# Fitting an antibody to a glutathione S-transferase

How does an antibody grip a surface where charges sit right beside greasy side chains? This site on a Paenibacillus glutathione S-transferase mixes acids and a lysine with aromatic rings and exposed backbone, spread over loops, strands and a little helix. Covering its hydrophobic parts risks stripping water from polar neighbours, which then need new partners.

Target: MKILHITTQEKWKEAKDKGHYDHDSIASEGFIHCSSPEQVLKVANNLYQGQGNLLLLLIDEDKVNAKVIWEDLYNLNELYPHIYGVLNLEAVINTYDFKPLANGLFQLPAALKGE

Starting antibody: VH: QVQLQQSGAELVKPGASVKLSCKASGYTSTSPMMYWVKQRPGQGLEWIGEIHTLLELTNFNEKFKSKATLTVDKSSSTAYMQLSSLTSEDSAVYYCTRGPRGAYWGQGTLVTVSA VL: DIQMTQSPASLSVSVGETVTITCRASENIKGSLAWYQQKQGKSPQLLVYAADLLADGVPSRFSGSGSGTQYSLKINSLQSEDFGSYYCQHHRLRPYTFGGGTKLEIK

In silico complex, binder last:
């Protein structure tokens, strides 16, 4: 199954240089926050509105070495995918620039429509 | 580190109410969820319910839904649990916990219901 | 509600032994399970989350395992400080119920 992670271009560059993707949320919450394609715009528009220099990581859940658990830990009435550990780069099958529109809201990259 | 400081022991009469507090402090707060747990003497742990400390959304174990009321004061970082219509079955230690999956626990508040 | 059945209810063991405690969930909890240790007179402390990940500062003699409905906590080479009660808890669906507990006593 395909899942998505919103990150910065800088964090992704660091991950490629180091050979694995780390995120501060692993230390603070135990996992990396991810979304389904159906969830990602809601997350982006609520948390990242107007931010530039973002990337979407397209992740093949079946290739992730760490455990992926779908949970509703924050009482949001939806299950979200959580990666419990560092993300192996092999599981990232593509990246997309993720820029807001002029009004600060996001839309899915054309390549991900119908995913 | 997050620290949870709970209010002191309570000795109360049957039929009365009691309001317990749990103050969060520390230089990092990573999860908005506060959970409450009951433990009667010599017995196991029971999950009472939760409050999202930012959104103030609650969820309860049905067993406690008419017994417990959860609130939060955001300005003081203090969560409250009010227990109503107390009986001897409510005599227990009550814990607050916070963070992903109960990473941080308060010291507990002993409530004794005595005729 | 998801029921958590924990066994055994108690164990008497000696320092240096290896013990295993089990939890069975009434339905698939997909690895969303934690283990806690509670020493007498103290608050519970997180040992394991996500079924098999150790919390910070937990000695490596502790390990978690399992999937689906069946989960275990293993303590290799038991130490004197390991005596107390152990609880599992799931976070799959609310309410987040606990197992009934396992009391680990020195023999």
């Amino acid at each position: 199954m395909k899942i998505l992670h919103i990150t910065t271009q800088e964090k992704w560059k660091e991950a490629k240089d180091k050979g694995h993707y780390d995120h501060d949320s692993i230390a603070s919450e135990g996992f990396i926050h991810c979304s389904s394609p159906e969830q990602v715009l809601k997350v982006a528009n609520n948390l990242y509105q107007g931010q530039g220099n973002l990337l979407l990581l397209l992740i093949d859940e079946d290739k992730v070495n760490a455990k992926v658990i779908w949970e509703d830990l924050y009482n949001l009435n939806e299950l979200y995918p959580h990666i419990y550990g560092v993300l192996n780069l092999e599981a990232v099958i593509n990246t997309y620039d993720f820029k807001p529109l002029a009004n600060g809201l996001f839309q899915l990259p054309a390549a991900l429509k119908g995913e | 580190q997050v620290q949870l400081q709970q209010s002191g022991a309570e000795l109360v009469k049957p039929g009365a109410s009691v309001k317990l507090s749990c103050k969060a402090s520390g230089y990092t707060s990573t999860s908005p969820m506060m959970y409450w747990v009951k433990q009667r003497p010599g017995q196991g742990l029971e999950w009472i319910g939760e409050i999202h400390t930012l959104l103030e959304l609650t969820n309860f174990n049905e067993k406690f839904k008419s017994k417990a009321t959860l609130t939060v004061d955001k300005s003081s970082s203090t969560a409250y649990m009010q227990l109503s219509s107390l009986t001897s079955e409510d005599s227990a230690v009550y814990y607050c916990t916070r963070g992903p999956r109960g990473a941080y626990w308060g010291q507990g508040t002993l409530v004794t219901v005595s005729a | 509600d998801i029921q958590m059945t924990q066994s055994p209810a108690s164990l008497s063991v000696s320092v240096g032994e290896t013990v295993t405690i089990t939890c069975r969930a009434s339905e698939n909890i997909k690895g969303s399970l934690a283990w806690y240790q509670q020493k007498q007179g103290k608050s519970p402390q997180l040992l394991v989350y996500a079924a098999d990940l150790l919390a910070d500062g937990v000695p490596s003699r502790f390990s978690g395992s399992g999937s689906g409905t069946q989960y275990s906590l293993k303590i290799n080479s038991l130490q004197s400080e390991d005596f107390g009660s152990y609880y599992c808890q799931h976070h799959r669906l609310r309410p987040y119920t606990f197992g009934g507990g396992t009391k680990l006593e020195i023999k």

Structures and binding changes here all come from computer prediction, with nothing measured in the lab. Antibody residues are marked VH or VL and numbered sequentially along each chain; unmarked residues are the target's. Each design adds swaps to the incumbent, the best so far, and is compared with it. The incumbent stays unless beaten.

## Around Y74 and K67

What happens with VH M33W and VL K30F?

Prediction: computed binding goes down sharply. VH M33 rests against Y74, while VL K30 only grazes I69. The new design has no reliable pose, so crowding by the bulky tryptophan is only a guess.

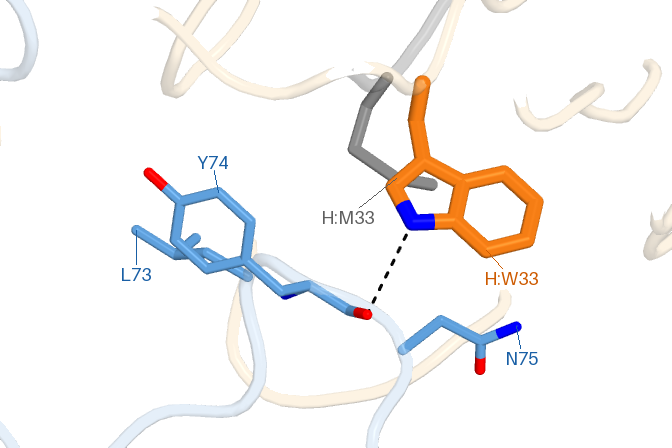
VH M33W near L73, Y74 and N75, with the old side chain gray, the new one orange and target residues blue. In every panel, a dashed line is a polar contact in that particular model; the text goes by what most predictions agree on, which may be fewer bonds.

How about VH M33I with VL D52E?

Prediction: the pair is predicted to be very damaging. Yet isoleucine still meets Y74, and glutamate keeps the salt bridge to K67 while also packing against it. The contacts do not explain the loss.

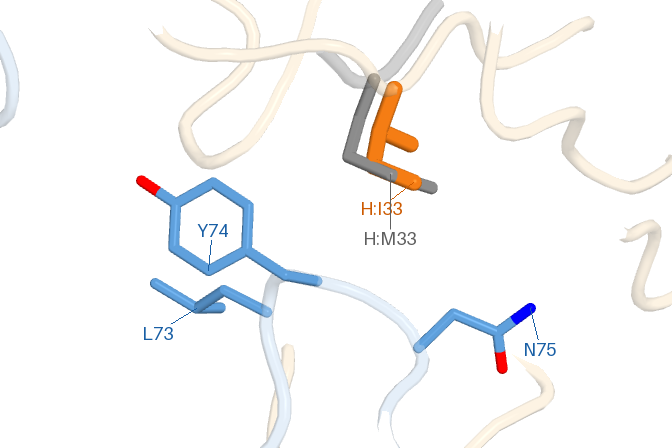
VH M33I beside target L73, Y74 and N75.

## E29, Y84 and the stretch between the strands

What do VH H52F and VH R101K do?

Prediction: predicted binding is greatly reduced. Phenylalanine makes only glancing contact with Y74, where histidine was packed. Lysine keeps arginine's charge but loses its hydrogen bonds to Y84 and the E29 backbone, suggesting that charge alone is insufficient. New contacts with D72, N75 and L79 elsewhere do not compensate.

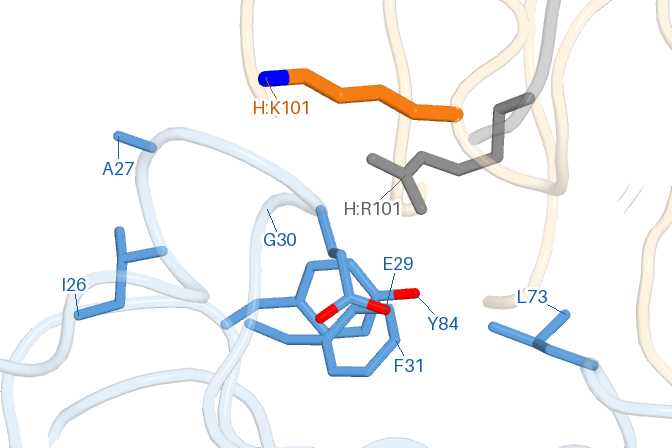
VH R101K among target E29, G30, F31 and Y84.

How do VL K30V, VL A50D and VL R92W fare together?

Prediction: computed binding falls steeply. No dependable pose emerges. In the incumbent, VL A50 lies against Y84 and bonds to K67 through its backbone, and VL R92 bonds to the W70 backbone. An acid beside the Y84 ring or the loss of arginine's donors could each be costly.

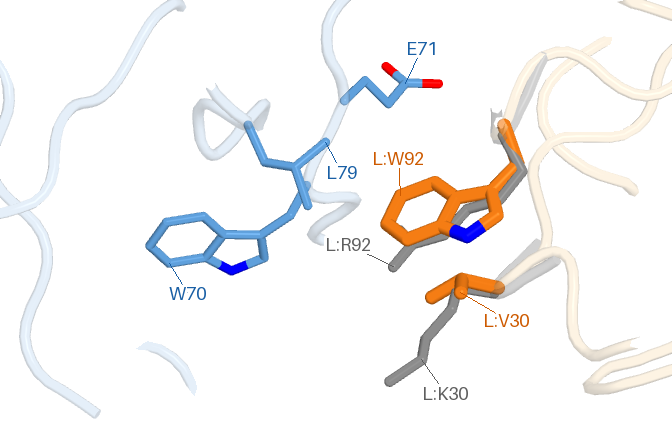
VL R92W and VL K30V, overlaid on the earlier design's pose, near W70, E71 and L79.

What about VH P100L with VL Y96N?

Prediction: predicted binding is reduced. Proline only brushes E29, whereas leucine reaches E29, F31, L73 and Y74. But asparagine loses the tyrosine's hydrogen bond to the D72 backbone. Despite some gains elsewhere, VH M33 also leaves Y74 and VL R94 loses its salt bridge to D72, so the extra packing may come at its neighbours' expense.

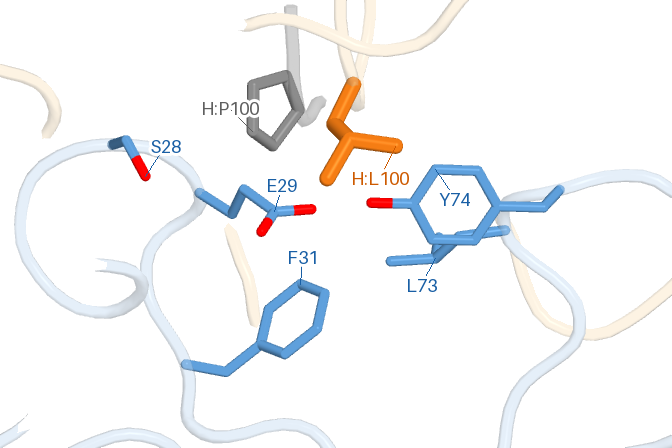
VH P100L with target E29, F31, L73 and Y74.

## From K67 to N75

Where do VH M34N and VL G31D lead?

Prediction: predicted binding is improved, and this becomes the incumbent. VL G31 only skims I69, but aspartate lies against K67 and forms a salt bridge, joining VL D52 at that lysine. This charge pairing is the likelier cause, although VH 34, with no steady target contact before or after, could act indirectly.

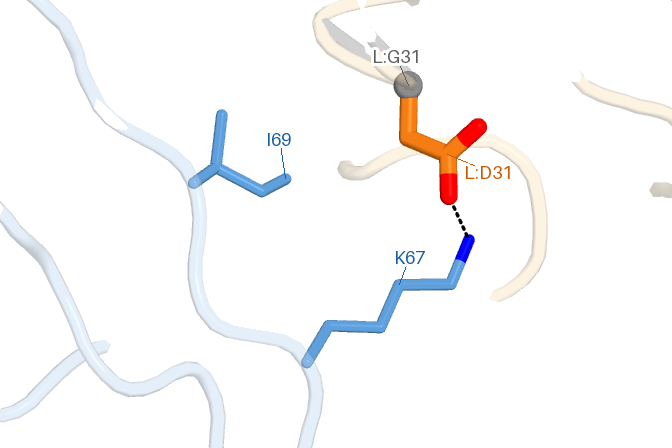
VL G31D next to target K67 and I69.

What follows from VH L57I, VL H91Y and VL R94Y?

Prediction: the trio is predicted to be severely damaging. Its pose is uncertain. The old VH L57 and VL H91 only graze the target, but VL R94 engages the charge and backbone of D72 and rests on N75. Tyrosine cannot supply that salt bridge, a plausible part of the loss.

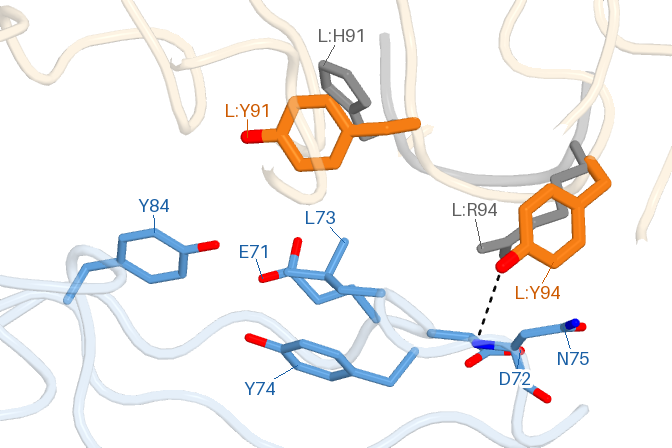
VL R94Y and VL H91Y along the target stretch from E71 to N75.

And VH H52N, VL H91G and VL Y96F?

Prediction: these swaps are predicted to be tolerated, with no real gain, so the incumbent stays. Asparagine trades packing on Y74 for a hydrogen bond to its backbone. Glycine gives up a faint touch on L73, and phenylalanine loses the bond to the D72 backbone. Either that bond is dispensable or the new one offsets it.

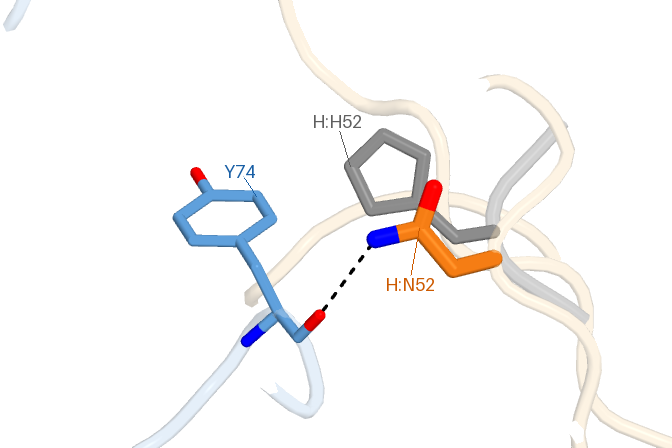
VH H52N beside target Y74.

What comes of VH M33F with VL A51P?

Prediction: computed binding drops heavily. The model settles on no trustworthy pose. A rigid ring may fit against Y74 less well than methionine. Equally, proline at VL 51, where alanine just touches K67, could distort the loop carrying VL A50 and VL D52.

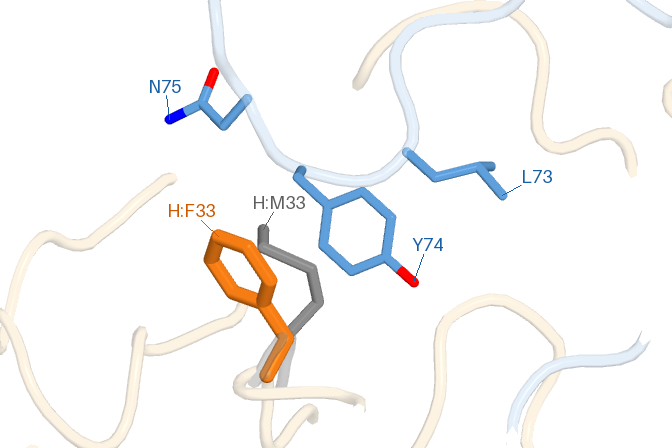
VH M33F near target L73, Y74 and N75.

## Y84, E71 and their neighbours

How does the site respond to VH R101H and VL S32Q?

Prediction: computed binding goes up, and both swaps join the incumbent. Histidine gives up arginine's bond to the E29 backbone but keeps the one to Y84 and adds packing on that tyrosine. Glutamine preserves serine's hydrogen bond to E71 and is long enough to rest on I69. Each adds surface while keeping a polar partner, which may outweigh VL R92 losing its bond to W70.

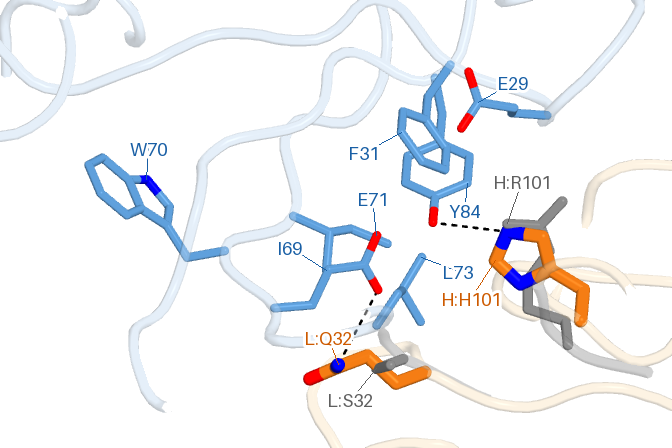
VH R101H and VL S32Q with target E29, F31, I69, E71 and Y84.

What is the effect of VH L57T and VL Y49W?

Prediction: predicted binding is much reduced. VH 57 just skims N75 either way. The framework tyrosine at VL 49 covers G30 and Y84, whereas tryptophan contacts E29 and G30 and leaves Y84. Losing that aromatic contact is the more obvious suspect.

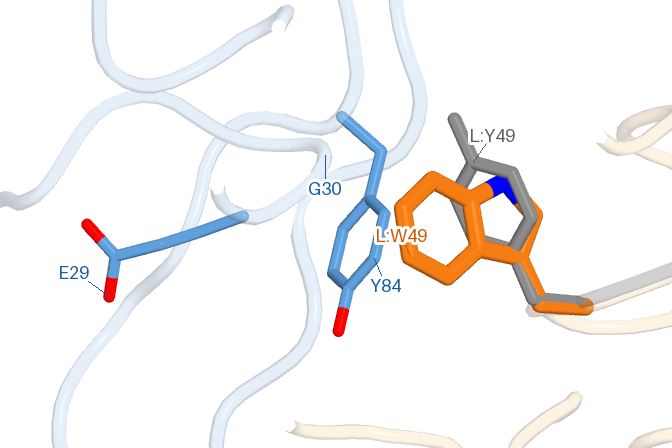
VL Y49W near target E29, G30 and Y84.

What if VH T30F, VL Q32V and VL Y49F are combined?

Prediction: the combination is predicted to be highly damaging. Both phenylalanines keep their predecessors' contacts, with E29 for VH 30 and with G30 and Y84 for VL 49, and VL R92 regains its bond to W70. Valine, though, cannot hydrogen bond to E71 and scarcely reaches I69. That is the clearest loss, but the missing hydroxyls may matter too.

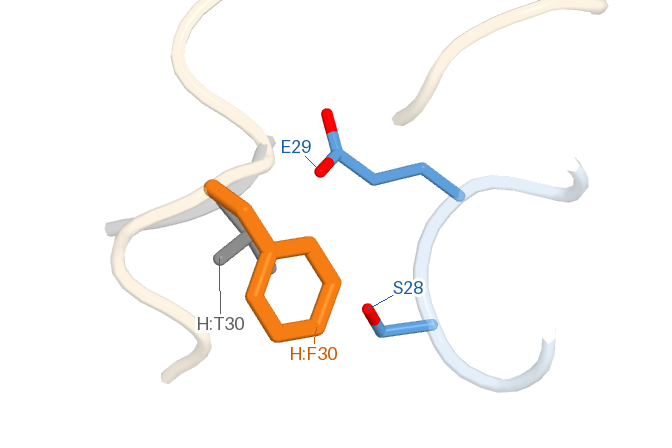
VH T30F beside target S28 and E29.

## The E29 side of the interface

How do VH P32Y, VH P100M and VL Y96N turn out?

Prediction: computed binding goes down a long way. Tyrosine meets Y74 as proline did, and methionine extends VH 100's packing from E29 and F31 to L73 and Y74. Asparagine again loses the D72 backbone bond. Since both longer VH 100 side chains come with VL Y96N, their effects cannot be separated from it.

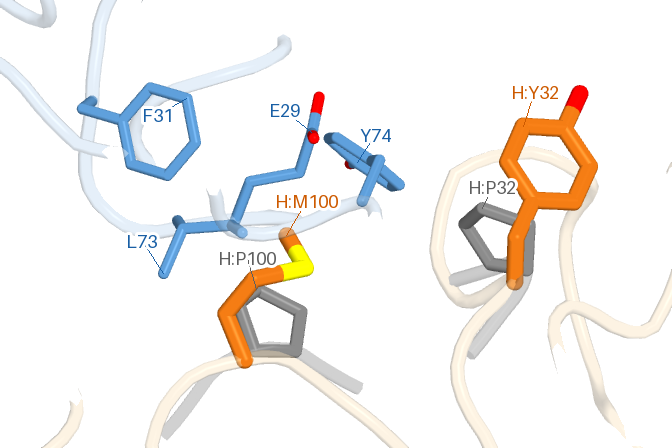
VH P100M and VH P32Y with target E29, F31, L73 and Y74.

What do VH S29F, VH T30L and VH G102S bring?

Prediction: the set is predicted to be advantageous and becomes the incumbent. VH S29 has no lasting contact, but phenylalanine lies across S28 and E29, while VH 30 lets go of E29. VH 102 has no steady contact in either form, and VH P100 gains L73. The ring's broad cover of the helix may explain the gain, though no swap is tested alone.

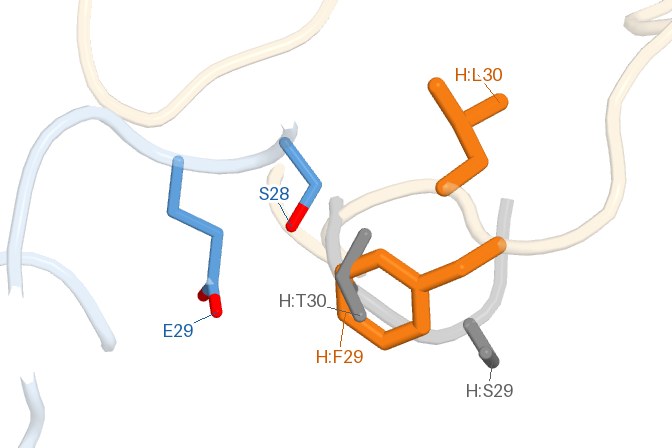
VH S29F and VH T30L near S28 and E29, with the old binder overlaid on the new pose.

## Across Y74, N75 and Y84

What about VL Y49K with VL R94I?

Prediction: predicted binding is strongly reduced. Lysine leaves Y84 and only brushes G30. Isoleucine, lacking side-chain donors, loses arginine's bonds to the D72 and L73 backbone and hardly meets N75. VL Y96 gains a bond to N75, but VH packing on E29, Y74 and N75 is lost, suggesting a wider shift.

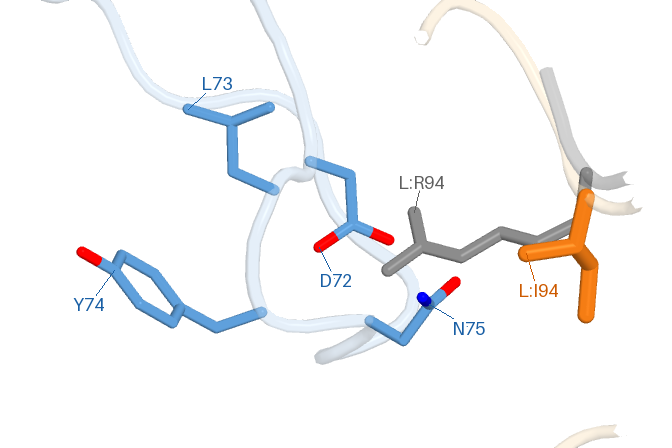
VL R94I beside target D72, L73, Y74 and N75.

How do VH M33Q and VL D31E compare?

Prediction: predicted binding is essentially unchanged, and neither swap is kept. Glutamine rests on Y74 as methionine does, and glutamate maintains both the packing and the salt bridge at K67. Unlike tryptophan, isoleucine and phenylalanine, glutamine shares methionine's slender, flexible shape, which may be what VH 33 needs.

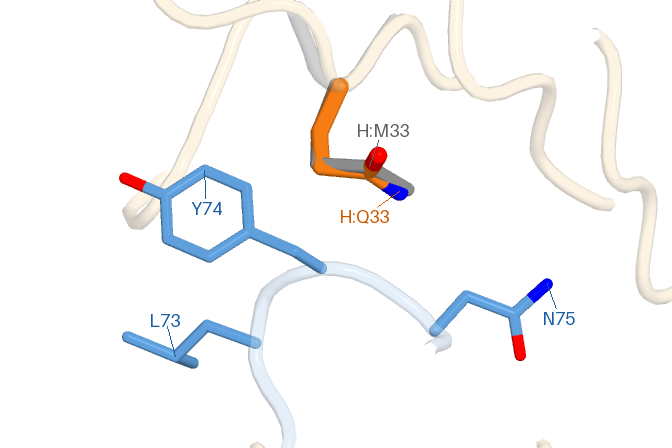
VH M33Q near target L73, Y74 and N75.

What results from VH P32A, VL Y49S and VL Y96K?

Prediction: computed binding goes down markedly. Alanine and serine keep only faint contact with Y74 and Y84 respectively, and lysine loses the D72 backbone bond. VH P100 picks up Y74, but VH F29 slips off S28 and VL Q32 loses its bond to E71. Removing these rings probably leaves the surfaces poorly matched.

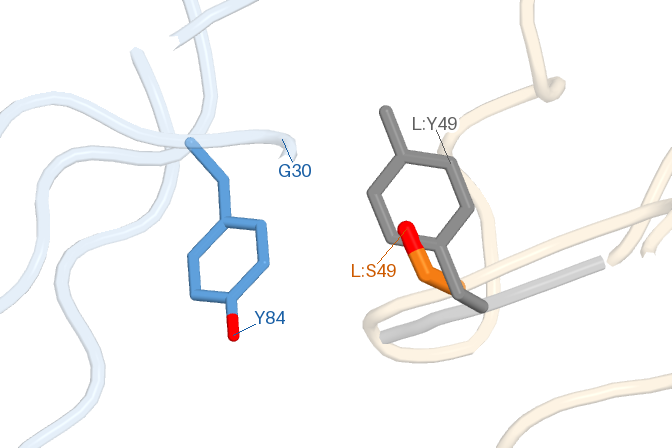
VL Y49S with target G30 and Y84.

## What this target asks of a binder

The best design carries VH S29F, T30L, M34N, R101H and G102S, with VL G31D and S32Q. Its modelled interface is confident, and its predicted binding is far better than the start's.

Final sequence: VH: QVQLQQSGAELVKPGASVKLSCKASGYTFLSPMNYWVKQRPGQGLEWIGEIHTLLELTNFNEKFKSKATLTVDKSSSTAYMQLSSLTSEDSAVYYCTRGPHSAYWGQGTLVTVSA VL: DIQMTQSPASLSVSVGETVTITCRASENIKDQLAWYQQKQGKSPQLLVYAADLLADGVPSRFSGSGSGTQYSLKINSLQSEDFGSYYCQHHRLRPYTFGGGTKLEIK

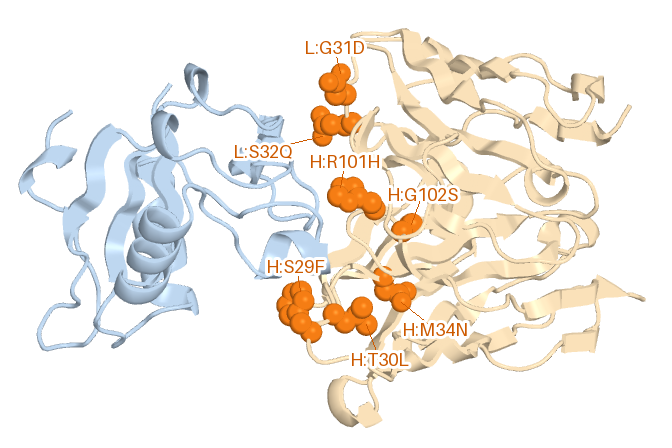
The whole final complex, with the target pale blue, the binder pale orange and side chains that differ from the start as orange spheres.

Because swaps come in groups, single-position lessons are inferences. The predictions favor acids at VL 31 and VL 52 around K67, with either aspartate or glutamate serving at VL 31. They favor side chains that both pack and hydrogen bond: glutamine at VL 32 for I69 and E71, histidine at VH 101 for F31 and Y84, and arginine at VL 94 for N75 and the D72 and L73 backbone.

They also favor close cover of the target's rings. Y84 is met by VL Y49, VL A50 and VL L53, and Y74 by VH P32, a slender methionine or glutamine at VH 33, and histidine or asparagine at VH 52. VH F29 covers S28 and E29, while VH P100 sits against E29, F31 and L73.

Predicted binding is lower in every design that replaces VL Y49 or VL R94, removes the aromatic ring at VL 96, or puts an aromatic or branched hydrophobe at VH 33. Those are the swaps to avoid, along with extra packing that comes at the cost of established polar contacts.